# A nanobody against a ribosomal subunit interface protein

The surface this nanobody covers is mostly a stretch of β-sheet, bordered by an acidic patch on a neighbouring helix. It belongs to a ribosomal subunit interface protein from an unclassified Oleiphilus, and the sequence may represent just one domain.

Target: MLYLNVNEKVLAYWERTIDLYYNIHLGSLVDDIESVNLFIDKQTSVQDTVYRCELDVIPANGQKISIALELENCGAAIEQIFAKARRSMLRRIRGINEPKTVAQTG

Starting nanobody: QVKLEESGGGLVQAGGSLRLSCAASGRTRLIYEMGWFRQTPGKERELVAAINPGNGDTHYADSVKGRFTISRDNAKSTVYLQMNSLKPEDTAVYYCAARDDRSDYAYWGPGTQVTVSS

The two are predicted to dock like this:
């Protein structure tokens, strides 16, 4: 299940995009995921405004995966954080660091 | 909008155990935190335990640490409070509550009475 901790204005504009990227990147992994929590905060620095996105993924078996990134483009941040979550989940599920990969380089 | 409904309250002897349930319905994916508060007559509600259903983070009042456990079942949109080693001072109305941001709890259940007899 996807949980959204995003202020009302960001949610109104980005909710469909969030659901789209959630389904694109994590939809095939739904049986391996217990829950997902997306947090989005608009941060203003001295010269720039960025969006900090935080994503927690709770696998059906295993420890929480926590991902954070900051980008000036909110849509890109949403896509990239879900894409990174997919890669992290695939590593967890498939054991991407298995010796088969090391044997290939030999 | 979120609606909360508690169950599992009742009378129990000191040293006993009780499990409370809180079912959430409506826009439950916007829930930031669900928790249990308790209140005795004439006193303010106090937080007992809370959980973020999205990431599983928990928080407990000092008075219940080691005795109470909050947990979740996201498929049922339900949180549980397992209360062990109950004491007479745990007697209160227990309220399930939820908030959709990091500010105040905005959604409340009707409450369930827990009475611990000596």
């Amino acid at each position: 299940m996807l949980y959204l901790n995003v202020n009302e204005k960001v949610l109104a504009y980005w909710e469909r995009t969030i659901d789209l990227y959630y389904n694109i990147h994590l939809g095939s992994l739904v049986d391996d995921i217990e829950s997902v929590n997306l947090f989005i905060d608009k941060q203003t620095s001295v010269q720039d405004t960025v969006y900090r996105c935080e994503l927690d993924v709770i696998p059906a078996n295993g420890q929480k995966i926590s991902i954070a990134l900051e980008l000036e483009n909110c849509g890109a941040a949403i896509e990239q954080i879900f894409a990174k979550a997919r890669r992290s989940m695939l590593r967890r599920i498939r054991g991407i660091n298995e010796p088969k990969t090391v044997a290939q380089t030999g | 909008q979120v609606k909360l409904e508690e169950s599992g309250g009742g009378l129990v002897q000191a040293g006993g155990s009780l499990r409370l349930s809180c079912a959430a319905s409506g826009r439950t994916r916007l829930i930031y935190e669900m928790g249990w508060f308790r209140q005795t007559p004439g006193k303010e509600r106090e937080l007992v335990a809370a959980i973020n259903p999205g990431n599983g983070d928990t928080h407990y009042a000092d008075s219940v640490k080691g005795r109470f456990t909050i947990s979740r079942d996201n498929a049922k949109s339900t949180v549980y409070l397992q209360m062990n080693s109950l004491k007479p001072e745990d007697t209160a109305v227990y309220y399930c509550a939820a908030r959709d941001d990091r500010s105040d709890y905005a959604y409340w259940g009707p409450g369930t009475q827990v009475t611990v007899s000596s």

Every structure and outcome here is computed, and none has been confirmed by experiment. Residues are numbered sequentially along each chain, not by an antibody scheme. Each step changes the best design so far, called the template, and is compared with it.

## CDR loops across the sheet and helix

Step 1. What happens when the binder takes R29I, G54Y and D57E together?

Result: The variant comes out behind in the prediction, with no reliable pose. In the template, CDR1's R29 forms salt bridges with target E15 and D19, which isoleucine cannot make. In CDR2, G54 hydrogen-bonds through its backbone to target S35, and D57 pairs with target K64. Lost charge or crowding at 54 could be responsible.

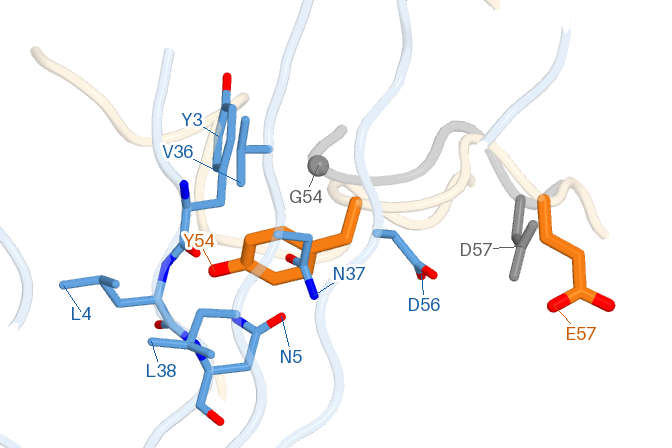
G54Y and D57E overlaid on the template's pose near target Y3, N37 and D56, with old side chains gray, new ones orange and target residues blue. In every panel, a dashed line is a polar contact in that particular model; the text follows the consensus of the predictions, so the two can differ.

Step 2. How do L30R in CDR1 and P53L in CDR2 fare?

Result: The pair is predicted to impair binding, and its placement is uncertain. Binder L30 rests against target L11, and P53 against target Y3. One change puts charge into a hydrophobic contact, while the other removes a ring that restrains the loop. Either might matter.

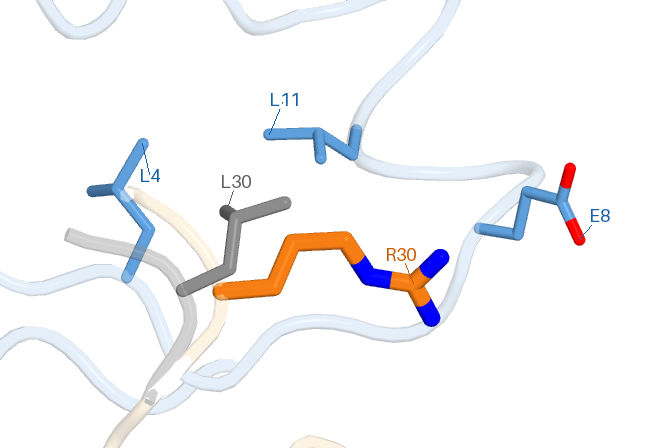
L30R overlaid on the template's pose, beside target L4, E8 and L11.

Step 3. What about Y32T, D57I and R102K, one in each CDR?

Result: The predicted effect is negative, and no dependable complex emerges. The template's Y32 lies against target N5, D57 pairs with target K64, and R102 leans on target F39. Threonine has less reach than tyrosine and isoleucine cannot form a salt bridge, but the individual effects are unresolved.

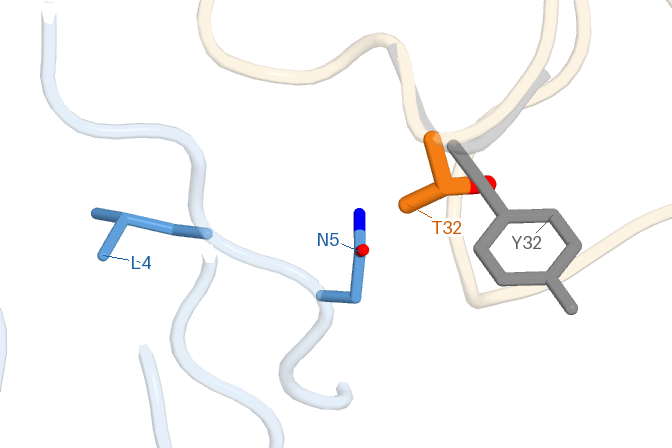
Y32T overlaid on the template's pose, next to target L4 and N5.

Step 4. Where do N55Q and R102F leave the design?

Result: It is inferior by the score and lacks a trustworthy pose. Binder N55 hydrogen-bonds to target D56, and glutamine's extra carbon may misplace the amide. Phenylalanine at 102 could in principle stack with target F39, but nothing here shows that it does.

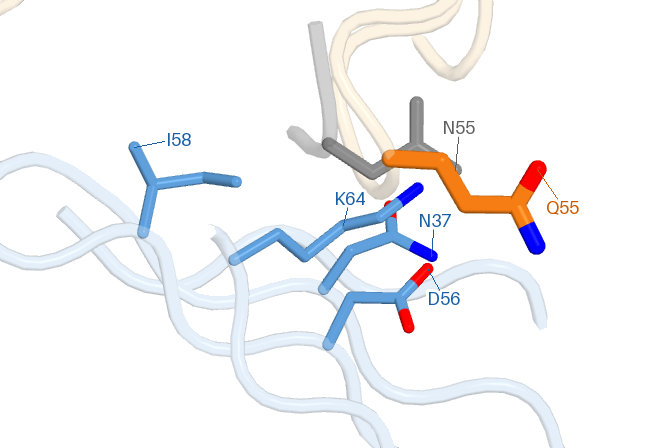
N55Q overlaid on the template's pose, among target N37, D56, I58 and K64.

## The CDR2 tip and CDR1

Step 5. What does N55Y do alone?

Result: It comes out far ahead in the prediction and becomes the template. Tyrosine keeps both the hydrogen bond and the packing with target D56 and also lies against target N37. A broad ring with a polar tip appears to suit this partly polar sheet.

New hydrogen bonds join the binder's G54 backbone to target N37, binder N74 to target E34, and binder D101 to target N5. The binder gives up the contacts from L30 to target L11, D57 to target K64 and R72 to target S35, so these seem dispensable.

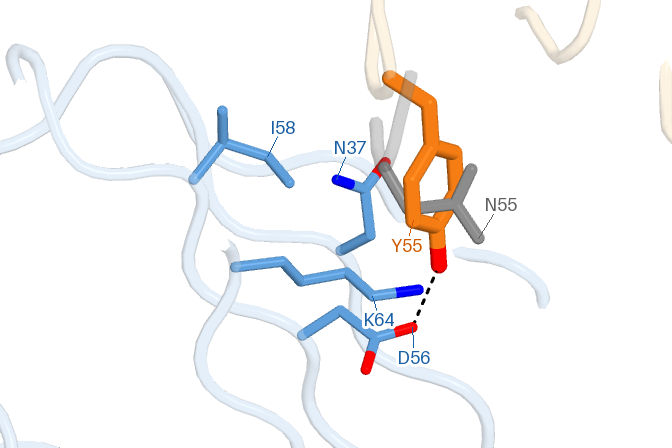
N55Y with target N37, D56, I58 and K64.

Step 6. How does the design respond to T28S in CDR1?

Result: The predicted effect is strongly negative, with no convincing pose. Binder T28 only grazes target M1 and Y3, so its contacts do not explain this. Threonine's branched side chain may help shape the loop between R27 and R29, which both bind the helix in the model.

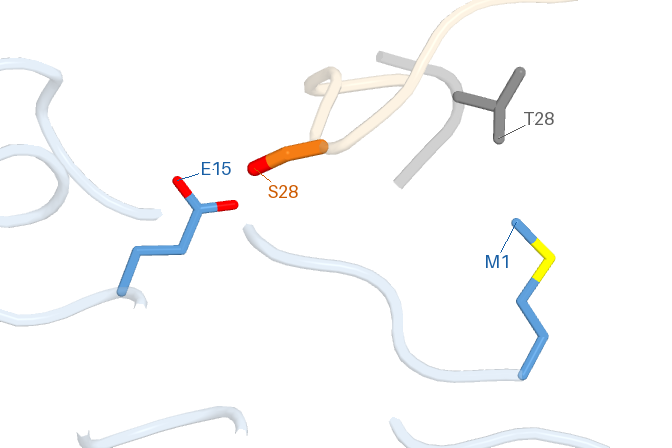
T28S overlaid on the template's pose, near target M1 and E15.

Step 7. What follows from R27D, G54Q and Y55F?

Result: The trio is predicted to impair binding severely, and it cannot be placed reliably. Binder R27 forms a salt bridge with target E15, which aspartate would tend to repel. Glutamine adds bulk where G54 sits close to target S35 and N37, and phenylalanine lacks the hydroxyl Y55 can offer target D56.

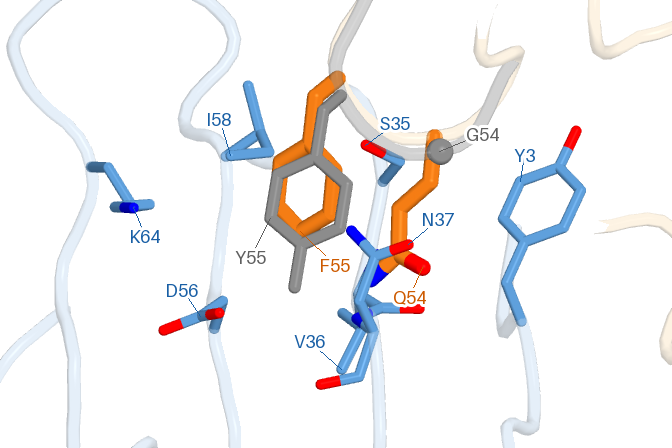
Y55F and G54Q overlaid on the template's pose, around target S35, N37 and D56.

## CDR3 and the edges of the site

Step 8. What is the effect of D101N, R102K and D104S, all in CDR3?

Result: This design is superior by the score and takes over as the template. Binder N101 still sits against target N5, though without the hydrogen bond D101 made. K102 only brushes target N7, where R102 brushed N5, V6 and N7, and position 104 has no lasting contact before or after. The contacts do not explain the gain. Shedding two negative charges might help against an acidic target.

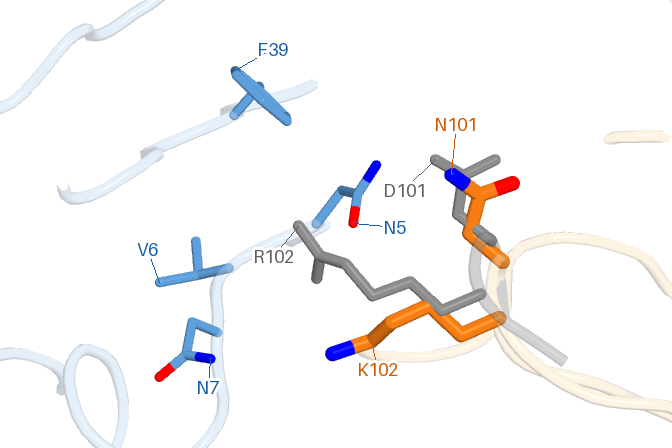
D101N and R102K near target N5, V6, N7 and F39.

Step 9. How does I31M in CDR1 perform alongside K102R?

Result: The pair comes out behind in the prediction. Methionine, like isoleucine, scarcely reaches target Y3, while R102 settles against target N7 more fully than lysine does. Binder R29 and L30 gain packing with target E15 and L11 respectively, and framework R72 loses its packing with target E34. Extra contacts alone do not make a better design.

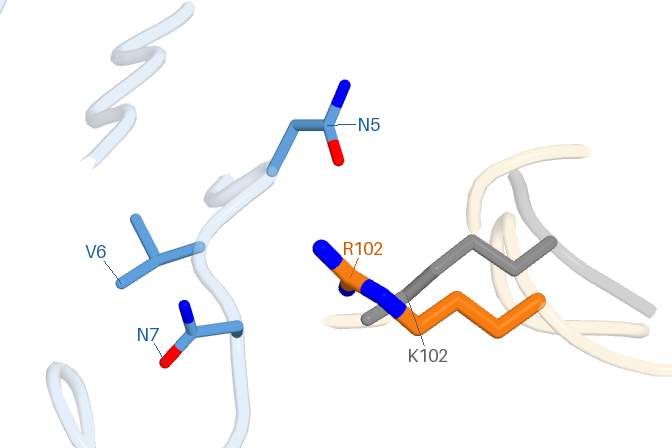
K102R beside target N5, V6 and N7.

Step 10. What comes of R27D, L30A and K102D?

Result: The variant is far inferior by the score. Binder D27 loses the salt bridge to target E15, A30 no longer reaches target L11, and D102 loses lysine's faint touch on target N7. New packing between binder R29 and target L2 does not compensate. Two positive charges turning negative is a plausible cause, given the acidic surface.

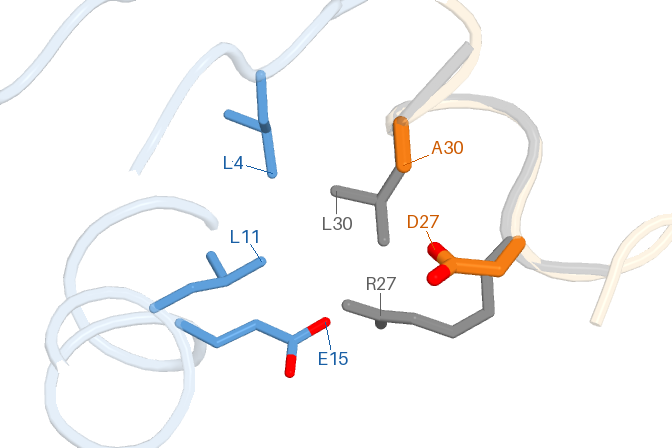
R27D and L30A with target L4, L11 and E15.

Step 11. How do R27N, P53S and Y55A work out?

Result: The predicted effect is heavily negative, and no settled pose is found. The binder gives up the charge that pairs with target E15, the proline against target Y3, and the ring covering target N37 and D56. With all three gone, the loss cannot be assigned to one.

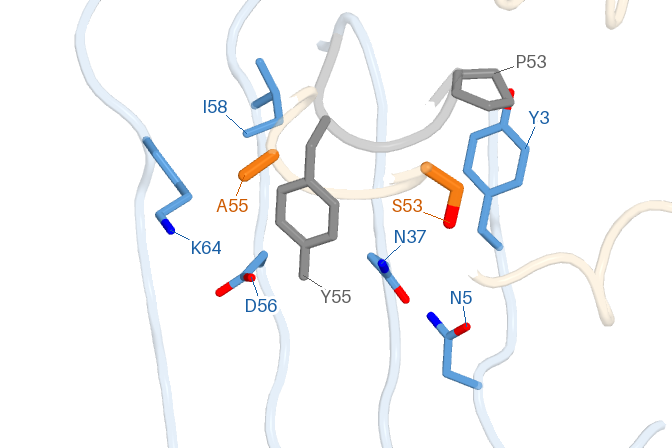
Y55A and P53S on the template's pose, near target Y3, N37 and D56.

## CDR2 along the strands

Step 12. What happens with G56R in CDR2 and S103G in CDR3?

Result: The design falls far behind in the prediction. Binder G56 has no stable contact, whereas R56 lies against target E34 and forms a salt bridge with it. Position 103 stays uninvolved. Binder Y55 gains packing with target F39 and K64, and L30 with target L11, but framework N74 loses its packing with target Y3 and its hydrogen bond to target E34. Glycine might loosen CDR3, though the contacts leave the cause unclear.

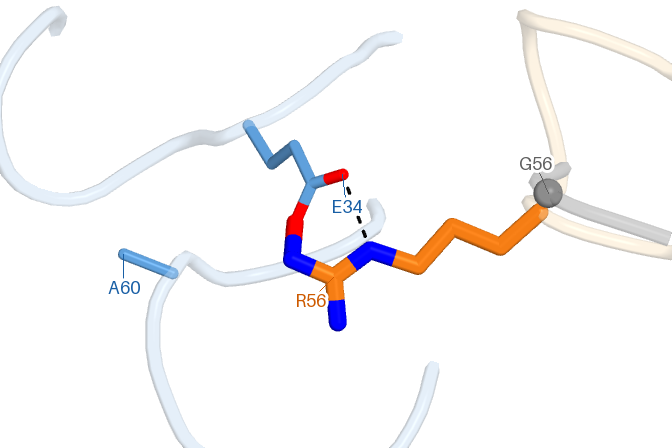
G56R near target E34 and A60.

Step 13. And G56R paired with D100M in CDR3?

Result: This pair is predicted to improve binding and becomes the template. Binder R56 again pairs with target E34, but here it also lies along target I58 and hydrogen-bonds to the backbone of target P59 and G62. Arginine's long stem and several donors suit that mix of partners.

Position 100 has no persistent contact as either residue. Binder L30 gains packing with target L4 and L11, and Y32 with target F39. R72 loses packing with target E34, and N74 loses the same contacts as in step 12. Since G56R features in both steps, its companion apparently matters, perhaps through CDR3 shape or charge.

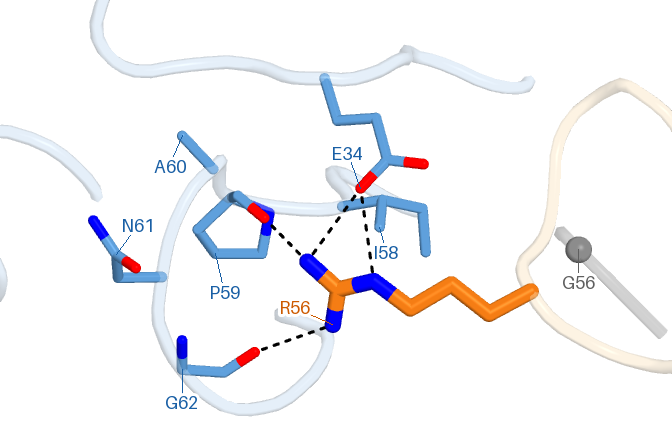
G56R with target E34, I58, P59 and G62.

Step 14. How does the template take R29Y, P53F and G54N?

Result: The variant is much inferior by the score, with no credible pose. Tyrosine cannot reproduce binder R29's salt bridges to target E15 and D19, and may disturb its backbone hydrogen bond with target L4. The larger residues at 53 and 54 could also crowd target Y3, S35 and N37.

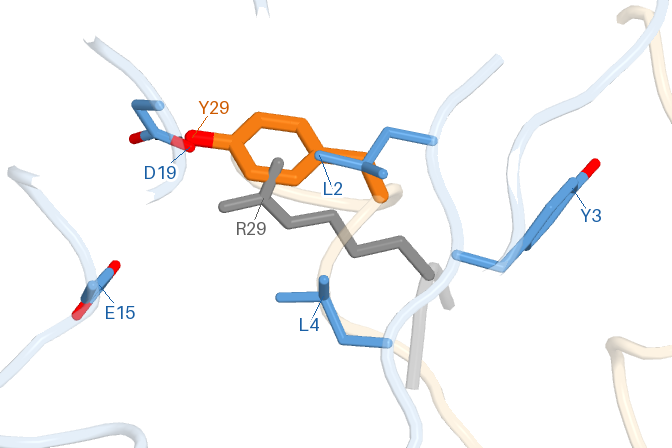
R29Y among target L4, E15 and D19.

Step 15. What do R29G, G54P and R56K bring?

Result: They are predicted to impair binding greatly, leaving the pose undetermined. Glycine removes the binder side chain that bridges target E15 and D19. Proline has no backbone NH and restricts the turn beside target S35 and N37. Lysine keeps the charge facing target E34 but offers fewer donors than R56.

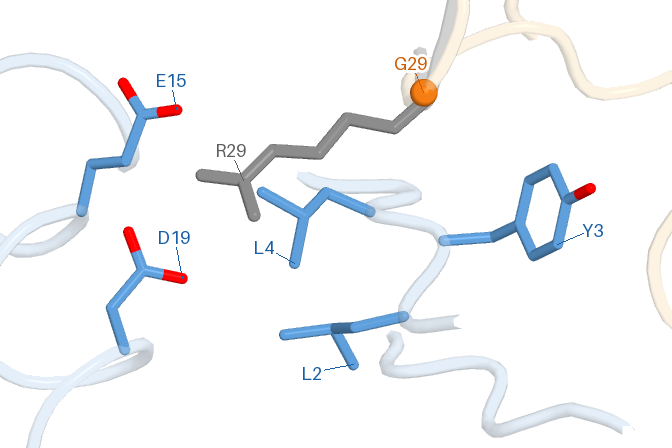
R29G overlaid on the template's pose, near target L4, E15 and D19.

Step 16. What is the outcome of Y32N with G54L?

Result: The predicted effect is sharply negative. Binder N32 trades packing with target F39 for a hydrogen bond to target N5. L54 presses against target Y3, S35, V36, N37 and I58, but glycine's backbone hydrogen bonds disappear. Binder R72 gains a hydrogen bond to target Y3, while Y55 loses target F39 and R56 loses target I58 and P59. Leucine may be displacing the loop, although Y32N could share the cost.

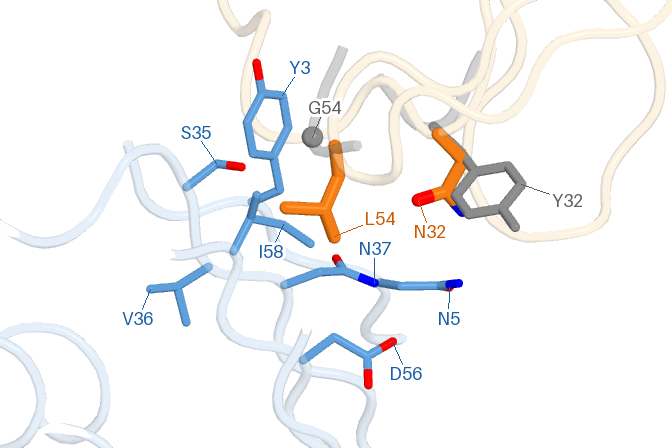
G54L and Y32N with target Y3, N5, S35, N37 and I58.

## What this target wants

The best design comes from step 13 and carries N55Y, G56R, D100M, D101N, R102K and D104S. It is far superior to the start by the score, and its interface is predicted with confidence.

Final nanobody: QVKLEESGGGLVQAGGSLRLSCAASGRTRLIYEMGWFRQTPGKERELVAAINPGYRDTHYADSVKGRFTISRDNAKSTVYLQMNSLKPEDTAVYYCAARMNKSSYAYWGPGTQVTVSS

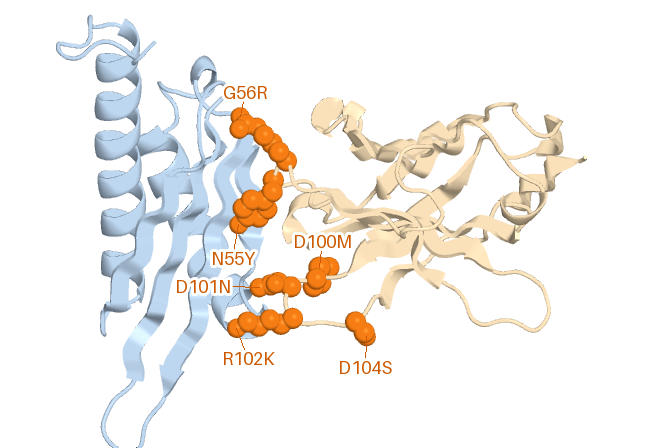
The final complex, with the target pale blue, the binder pale orange and side chains that differ from the start as orange spheres.

In CDR1, the predictions favor arginines at 27 and 29 facing target E15, with R29 also reaching target D19 and pairing its backbone with target L4. Threonine is preferred to serine at 28. Binder L30 supplies hydrophobic contact with target L4 and L11, and Y32 an aromatic partner for target F39.

In CDR2, they favor proline at 53 against target Y3, glycine at 54 beside target S35 and N37, and above all tyrosine at 55, the only gain traced to a single change. In the final model it covers target N37, F39, D56, I58 and K64. Arginine at 56 fits target E34 and the nearby loop, though it comes out ahead only alongside D100M. Framework R72 and N74 add polar links to target E34 and Y3, respectively. CDR3 contributes little beyond N101 against target N5, and its favored versions carry fewer acidic residues.

The predictions argue against removing the CDR1 arginines, introducing acids at 27 or 102, replacing P53 or Y55, and putting any of the tested side chains at 54. These warnings rest on combined changes, so they are less certain for each position alone.